A leucine on a surface loop of 4-hydroxy-4-methyl-2-oxoglutarate aldolase marked the site for this 122-residue nanobody. Right beside it sat an arginine, giving the binder a greasy side chain and a positive charge to deal with side by side. The structures and binding effects described here were all computed, and none was measured.

The target sequence: MTYPCLSKSTCDLYDQFLDEARVPSPIFRDFGGKRRFGGTVATVKCFEDNSRIKEQVATDGTGKVLVVDAGGSLRCAVLGDLVAGEAAKNGWEGIIVLGGVRDSAALAEIDIGIKALGTNPRKSVRRGEGSVALRIDIAGASVEDGDVVVCDEDGIIVLTEAQAKA

The starting nanobody: QVQLVESGGGSAQPGGSLRLSCAVSGSFSQLILLGWFRQAPGKQRELVARIIVPDDVKNYADSVKGRFTISRDNGWNTVYLQSNSLKPEDSAVYYCNVVGTPLGRPQPADYWGQGTQVTVSS

The two are predicted to dock like this:
Amino acid sequence: MTYPCLSKSTCDLYDQFLDEARVPSPIFRDFGGKRRFGGTVATVKCFEDNSRIKEQVATDGTGKVLVVDAGGSLRCAVLGDLVAGEAAKNGWEGIIVLGGVRDSAALAEIDIGIKALGTNPRKSVRRGEGSVALRIDIAGASVEDGDVVVCDEDGIIVLTEAQAKA
Amino acid sequence: QVQLVESGGGSAQPGGSLRLSCAVSGSFSQLILLGWFRQAPGKQRELVARIIVPDDVKNYADSVKGRFTISRDNGWNTVYLQSNSLKPEDSAVYYCNVVGTPLGRPQPADYWGQGTQVTVSS
Repeated sequence: MTYPCLSKSTCDLYDQFLDEARVPSPIFRDFGGKRRFGGTVATVKCFEDNSRIKEQVATDGTGKVLVVDAGGSLRCAVLGDLVAGEAAKNGWEGIIVLGGVRDSAALAEIDIGIKALGTNPRKSVRRGEGSVALRIDIAGASVEDGDVVVCDEDGIIVLTEAQAKA
Repeated sequence: QVQLVESGGGSAQPGGSLRLSCAVSGSFSQLILLGWFRQAPGKQRELVARIIVPDDVKNYADSVKGRFTISRDNGWNTVYLQSNSLKPEDSAVYYCNVVGTPLGRPQPADYWGQGTQVTVSS
């Protein structure tokens, strides 16, 4: 599904919706091969365990962005080059991680958008913990399945589906 | 050198209150997140409350909304958790957490205190 908002910059979308747009605090860095990306949101909530991330990226991600509340932890990475590569292969437009990533040089070569707080070479565990499809908060913005997110060099805008169609 | 030292834990009756403090030593070129997590025996560590530093925005776990308040001093040297209307389910080790970039370092990292026990009688 294609939304009019996906052809606009985050700044233009803010000008359109003003305070009705949700704008996460500017704490993310870009790591992927794309800096401009957007799509329909699918959420994950986890803490130092990437099981749900790995499962989600293995599904058809066409037109979607995975938005992950990983608790803000930088003790380990929940995303590396293999999982991000699988996401790109399966059509995911991007992954936003409130947490850490690894393999940053390799991530920069993958055709996917990635925003995260920082890096750690240590891997997370994979013990089947975490949840999908919950309403989450990423840096002060509430986000849930069916929202539309737009990302670029200036940050992140989160819109409802109704706003994304306007 | 970054160190986080929690204090203010202890025992409380149901309906009681505790004020947790976390002394943050060290200097940061960028502070990103300040907060409190907790962990009960056999459970995963979970977020209780945090401050998103650039915008000074507070987040709370649903289980503590309306009962707990996170705050900090003007210099970001101390983070507080005012824990009111305590329940037995609040019993856990509470950990202070900072995500940020210390002065002279190139990348952000996270830092944790040793934890302080909170026990609410059943």

Residues are numbered straight along each chain, without an antibody numbering scheme. That leucine was the target's L74, and the nanobody's CDR3 loop gathered around it and R75. CDR2 reached toward the target's S25, I27 and D137, while framework residues covered the target's F47. Each trial altered the incumbent, the best design up to that point.

The first trial changed V to Y at position 99 and D to H at position 110, both in CDR3. V99 had rested against the target's L74. D110 had touched L74 and R75 and hydrogen-bonded to their backbone, despite lying near the target's similarly charged E48. Predicted affinity fell far below the incumbent's. The variant could not be placed reliably, so there were no new contacts to read. Tyrosine may have been too bulky, or histidine a poor stand-in for aspartate's carboxylate.

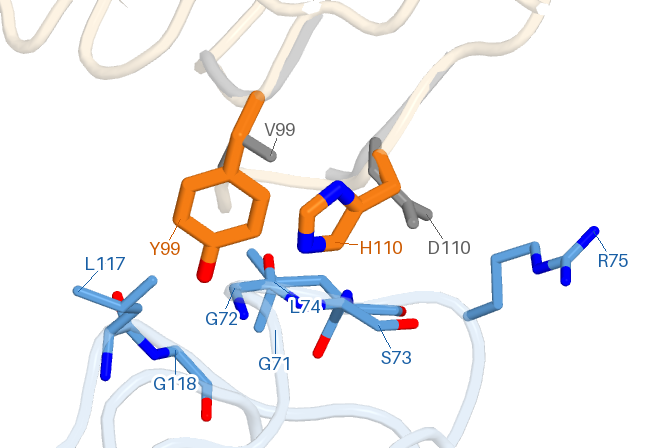
V to Y at position 99 and D to H at position 110, laid onto the earlier pose near the target's L74 and R75, with old side chains gray, new ones orange and target residues blue. Dashes in these pictures mark polar contacts in a single prediction; the text goes by what most predictions agree on, which may be fewer bonds.

The second trial changed Q to E at position 30 in CDR1 and V to A at position 53 in CDR2. Neither old residue had any consistent contact with the target. Here the prediction was that the variant bound better, and it became the incumbent. The new residues made no lasting contact either, so the interface did not explain the gain or reveal which substitution mattered.

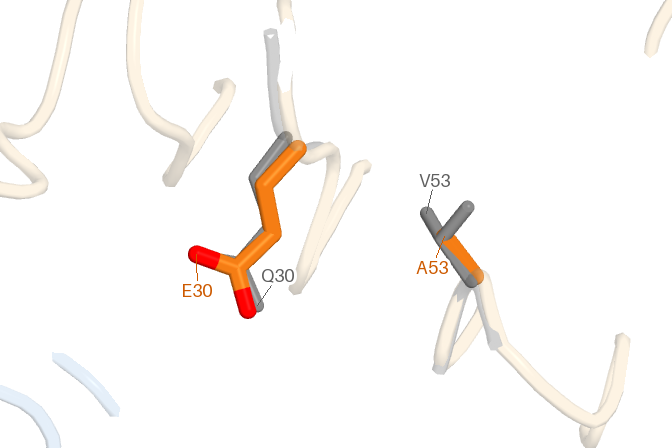
Q to E at position 30 and V to A at position 53, with no target residue near enough to draw.

The third trial changed R to S at position 50 in CDR2, where the arginine had hydrogen-bonded to the backbone of the target's G71. This variant was expected to bind far less tightly than the incumbent. No trustworthy binding arrangement emerged. Serine can form hydrogen bonds too, but it was probably much too short to cover the distance that arginine had spanned.

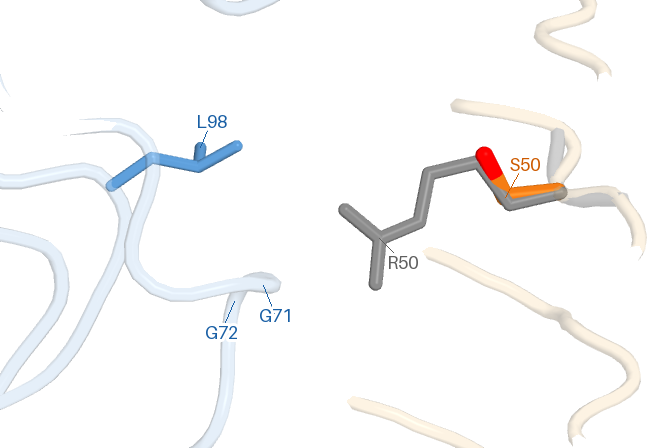
R to S at position 50, laid onto the earlier pose beside the target's G71, G72 and L98.

The fourth trial changed N to G at position 59, removing a CDR2 side chain that had lain against the target's D137. Set against the incumbent, the variant lost the predicted contest by a wide margin. Its position on the target was left uncertain. Glycine offers nothing for an aspartate to pair with and loosens the backbone, and either could have contributed.

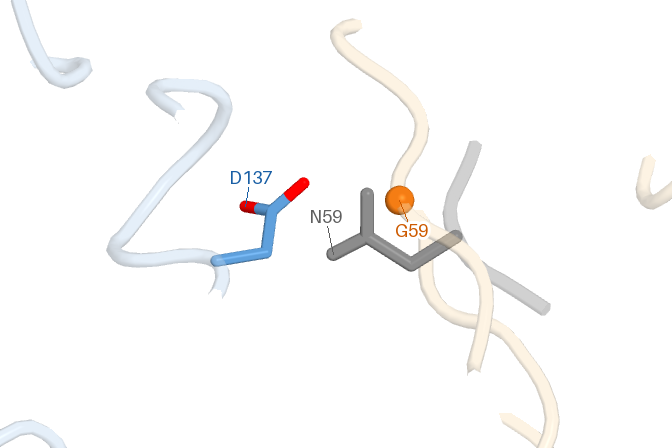
N to G at position 59, shown with the target's D137.

The fifth trial made three substitutions in CDR3: P to L at position 102, R to F at position 105 and P to E at position 106. None of the old residues had kept in touch with the target. Predicted affinity rose, and all three were carried forward in the new incumbent. L102 and F105 stayed clear of the target, while E106 made a hydrogen bond through its backbone to the target's R29. Removing two prolines may have let the loop settle differently, though no single substitution could take the credit.

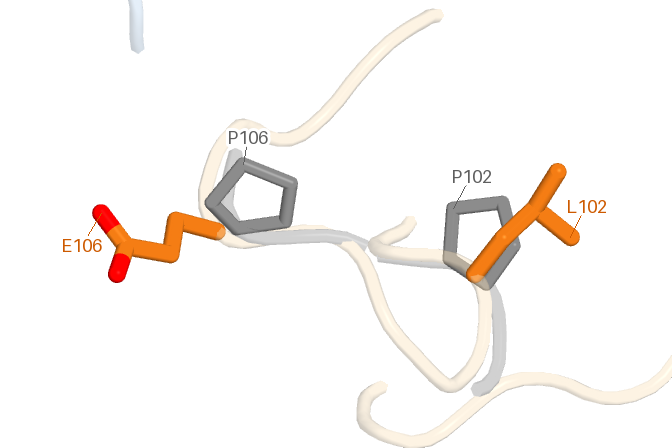
P to E at position 106 and P to L at position 102, with no target residue close enough to appear.

The sixth trial changed P to I at position 108, where the CDR3 proline had nestled against the target's R29 and L74. The variant came out as a worse binder in the prediction. Isoleucine touched the same two residues, and the binder's D110 no longer sat close to the target's E48, so the contacts offered no obvious cause. Perhaps proline's ring had been holding the loop in a useful shape.

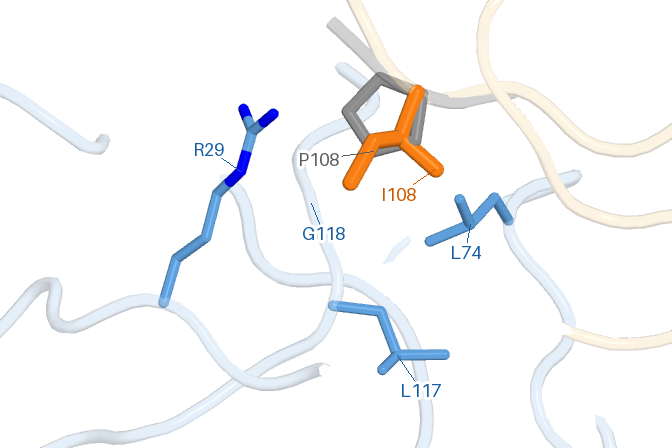
P to I at position 108, among the target's R29, L74, L117 and G118.

The seventh trial changed N to T at position 59, P to K at position 108 and A to D at position 109. N59 had been touching and hydrogen-bonding to the target's D137, P108 had met R29 and L74, and A109 had only grazed L74. The computed binding was less tight than the incumbent's. T59 still touched D137 but without the hydrogen bond, K108 traded the proline's contacts for a hydrogen bond to the target's L117 backbone, and D109 remained peripheral. The binder also gained a salt bridge from D62 to the target's R135 and a hydrogen bond from Q107 to the target's T119 backbone. These apparently did not make up for what was lost.

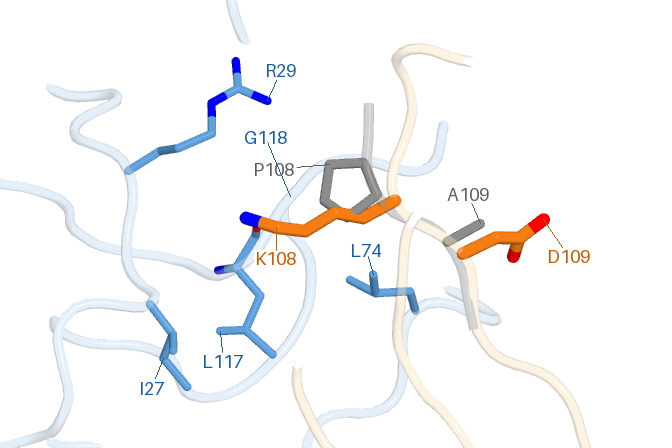
P to K at position 108 and A to D at position 109, near the target's R29, L74 and L117.

The eighth trial changed I to L at position 52 in CDR2 and D to M at position 110. I52 had bridged the target's I27 and A139, and D110 still held the backbone of L74 and R75. The predicted advantage went heavily to the incumbent. L52 reached only A139, M110 leaned on the target's S73 and L74 without the backbone bonds, and the binder's N59 lost its hydrogen bond to D137. Escaping the like charge of E48 may have been worth less than those backbone bonds, although position 52 could share the blame.

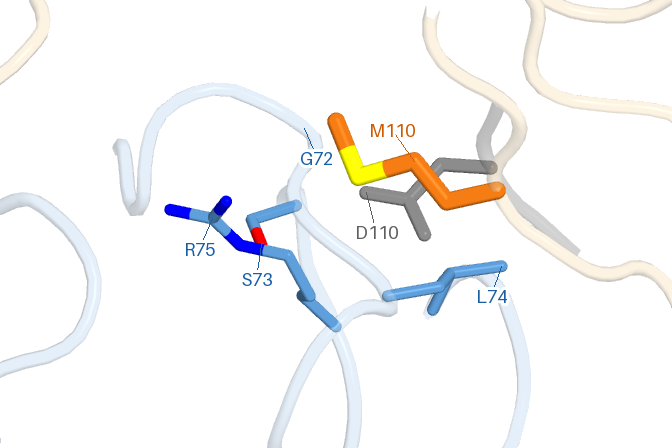
D to M at position 110, beside the target's G72, S73, L74 and R75.

The ninth trial changed Q to E at position 107 in CDR3, where the glutamine had hydrogen-bonded to the target's R29. Modelled affinity decreased relative to the incumbent. Glutamate did form a salt bridge with R29, so the contact alone did not account for the loss. One possibility is that pairing the charges failed to repay the cost of pulling water away from them.

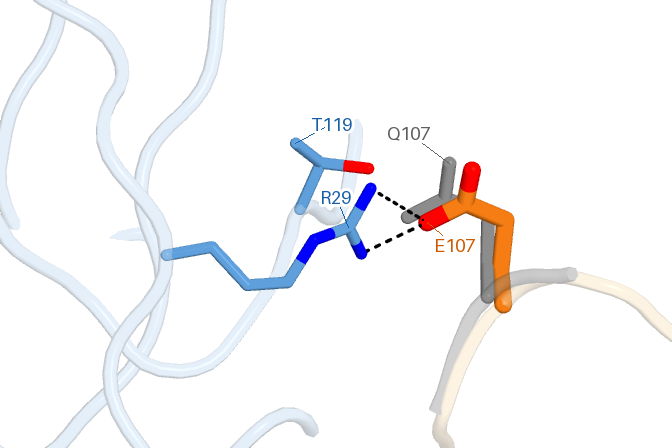
Q to E at position 107, with the target's R29 and T119.

The tenth trial made three substitutions in CDR2: R to Y at position 50, D to Q at position 55 and N to Y at position 59. The old residues had hydrogen-bonded to the target's G71 backbone, S25 and D137, respectively. The upshot was much worse predicted binding. The variant found no dependable fit, plausibly because three polar contacts were disturbed at once and two large rings needed room.

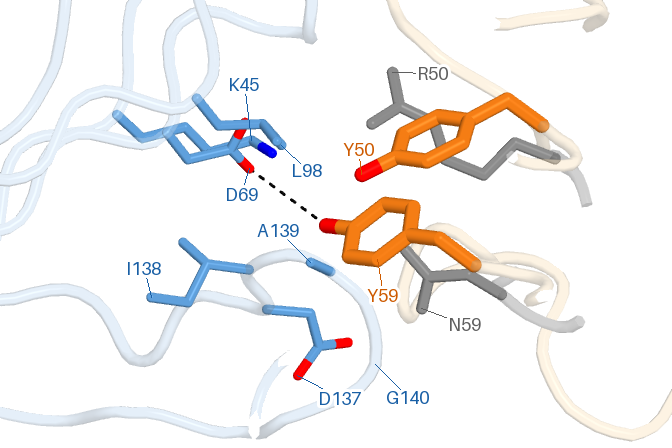
R to Y at position 50 and N to Y at position 59, near the target's D69, L98, D137 and A139.

The eleventh trial changed T to E at position 101 and E to Q at position 106, both in CDR3. T101 had only brushed the target's R29, while E106 had bonded to it through the backbone. The variant was predicted to hold the target less tightly than the incumbent did. Q106 kept that bond, E101 formed a salt bridge with R29, and the binder's Q44 gained a hydrogen bond to the target's E129. The contacts left the decline unexplained, but once again a salt bridge to R29 had come without a net gain.

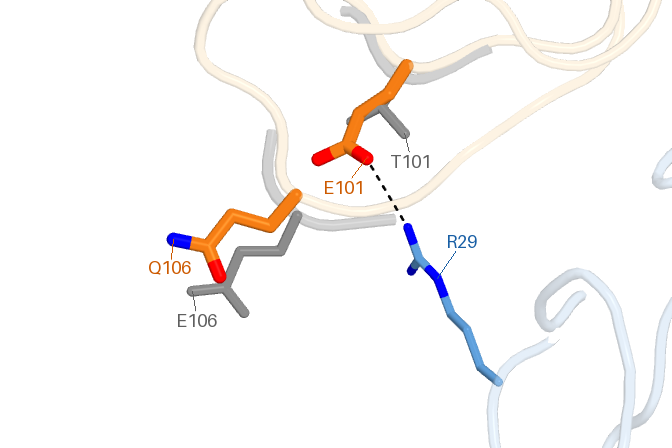
T to E at position 101 and E to Q at position 106, around the target's R29.

The twelfth trial changed L to I at position 33 in CDR1 and P to K at position 54 in CDR2. L33 had skimmed the target's I27, G72 and L117, and P54 had sat against I27. In predicted binding, the incumbent had the advantage. I33 pressed against I27, K54 hydrogen-bonded to the target's P26 backbone, and the binder's R50 gained salt bridges to the target's D69 and D137, plus a bond to the D137 backbone. Lysine may have suited this nonpolar patch poorly, but its effect could not be separated from that of I33.

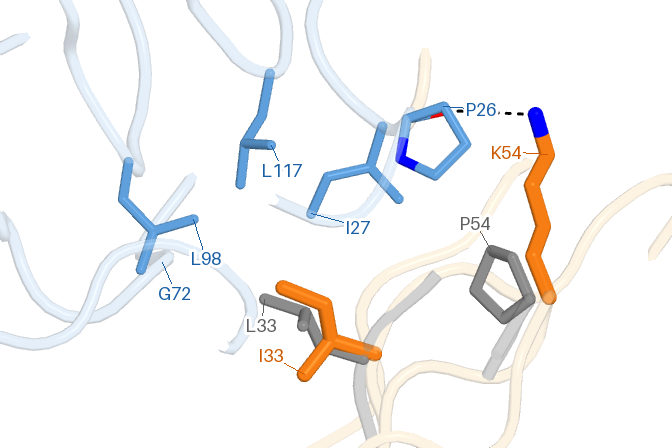
L to I at position 33 and P to K at position 54, near the target's P26, I27, G72 and L117.

The thirteenth trial changed P to V at position 54 alone, replacing the proline that touched the target's I27. Predicted affinity increased, and the variant took over as the incumbent. V54 lay against the target's P26, and the binder's I52 now met S25 instead of I27. A compact nonpolar side chain without proline's backbone constraint probably let CDR2 sit more comfortably along this loop.

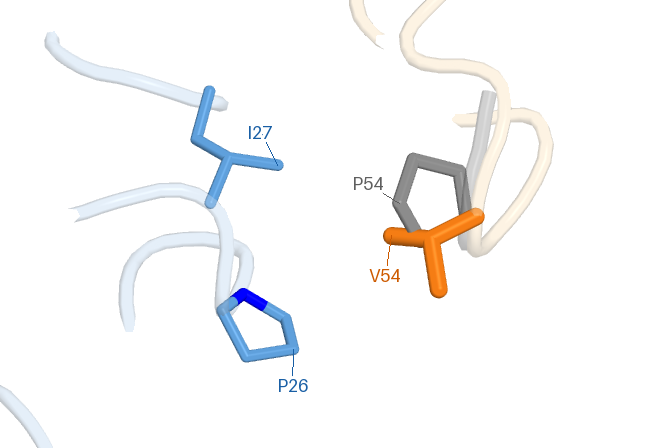
P to V at position 54, next to the target's P26 and I27.

The fourteenth trial changed D to L at position 55, where the aspartate had hydrogen-bonded to the target's S25. The prediction this time was a far worse binder. L55 made only glancing contact with S25, and the binder's I52 slipped from S25 back to I27. Leucine's side chain cannot accept a hydrogen bond, so the loop had likely lost an anchor.

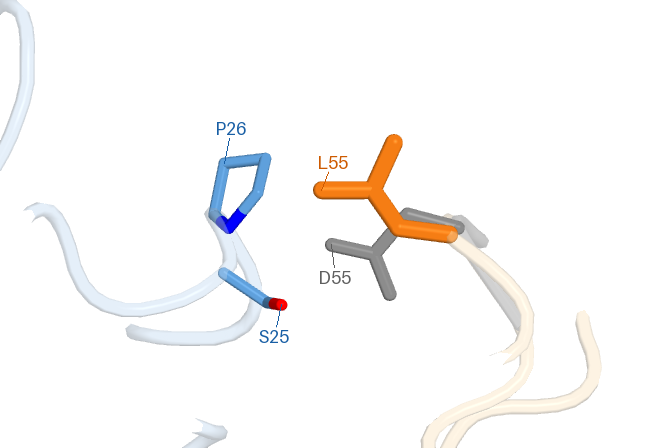
D to L at position 55, beside the target's S25 and P26.

The fifteenth trial changed R to Y at position 50, I to F at position 52 and D to G at position 55. R50 had held the target's G71 backbone, I52 had touched S25 and A139, and D55 had bonded to S25. Binding was expected to be much weaker than the incumbent's. No convincing complex was obtained, which fitted the earlier losses at positions 50 and 55, though the added bulk at 52 may also have mattered.

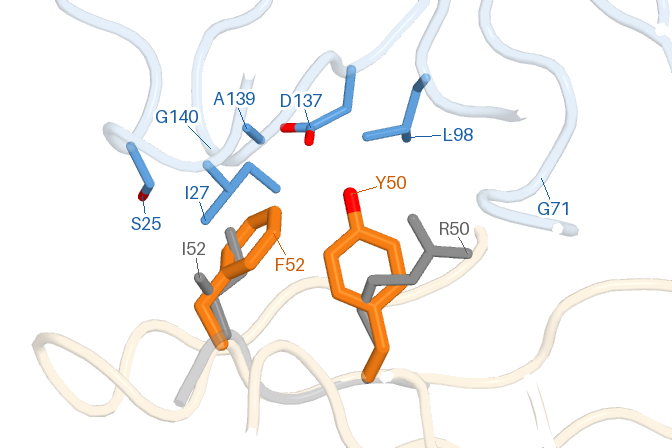
I to F at position 52 and R to Y at position 50, laid onto the earlier pose near the target's S25, I27, G71 and A139.

The best design overall came from the thirteenth trial, with a confidently modelled interface and far better predicted binding than the start. It carried Q to E at position 30, V to A at 53, P to V at 54, P to L at 102, R to F at 105 and P to E at 106.

Its sequence: QVQLVESGGGSAQPGGSLRLSCAVSGSFSELILLGWFRQAPGKQRELVARIIAVDDVKNYADSVKGRFTISRDNGWNTVYLQSNSLKPEDSAVYYCNVVGTLLGFEQPADYWGQGTQVTVSS

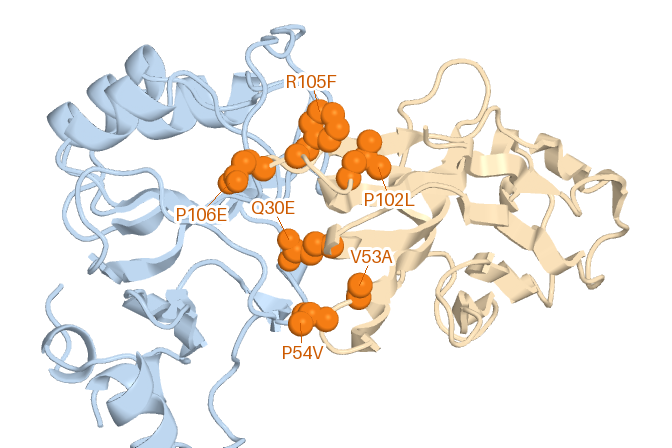
The whole final complex, with the target pale blue, the binder pale orange and side chains that differ from the start shown as orange spheres.

For this target, the predictions favored keeping three polar residues in CDR2: a long arginine at 50 to reach the target's G71 backbone, an aspartate at 55 for S25 and an asparagine at 59 against D137. Each had support from a substitution made alone. Between them, the preference was for branched nonpolar side chains, with valine at 54 against the target's P26 and, less certainly, isoleucine at 52.

In CDR3, the predictions favored proline at 108 against the target's R29 and L74, and neutral glutamine at 107. Valine at 99 and aspartate at 110 also looked worth keeping around L74 and R75, though neither was changed alone. The binder's I32 on the target's I27, and its F37, R45 and W112 around the target's F47, were part of the interface but went untested. The predictions argued against giving up the CDR2 polar contacts, adding aromatic bulk at 50, 52, 59 or 99 (tried only in combinations), and treating a new salt bridge, especially to R29, as an improvement in itself.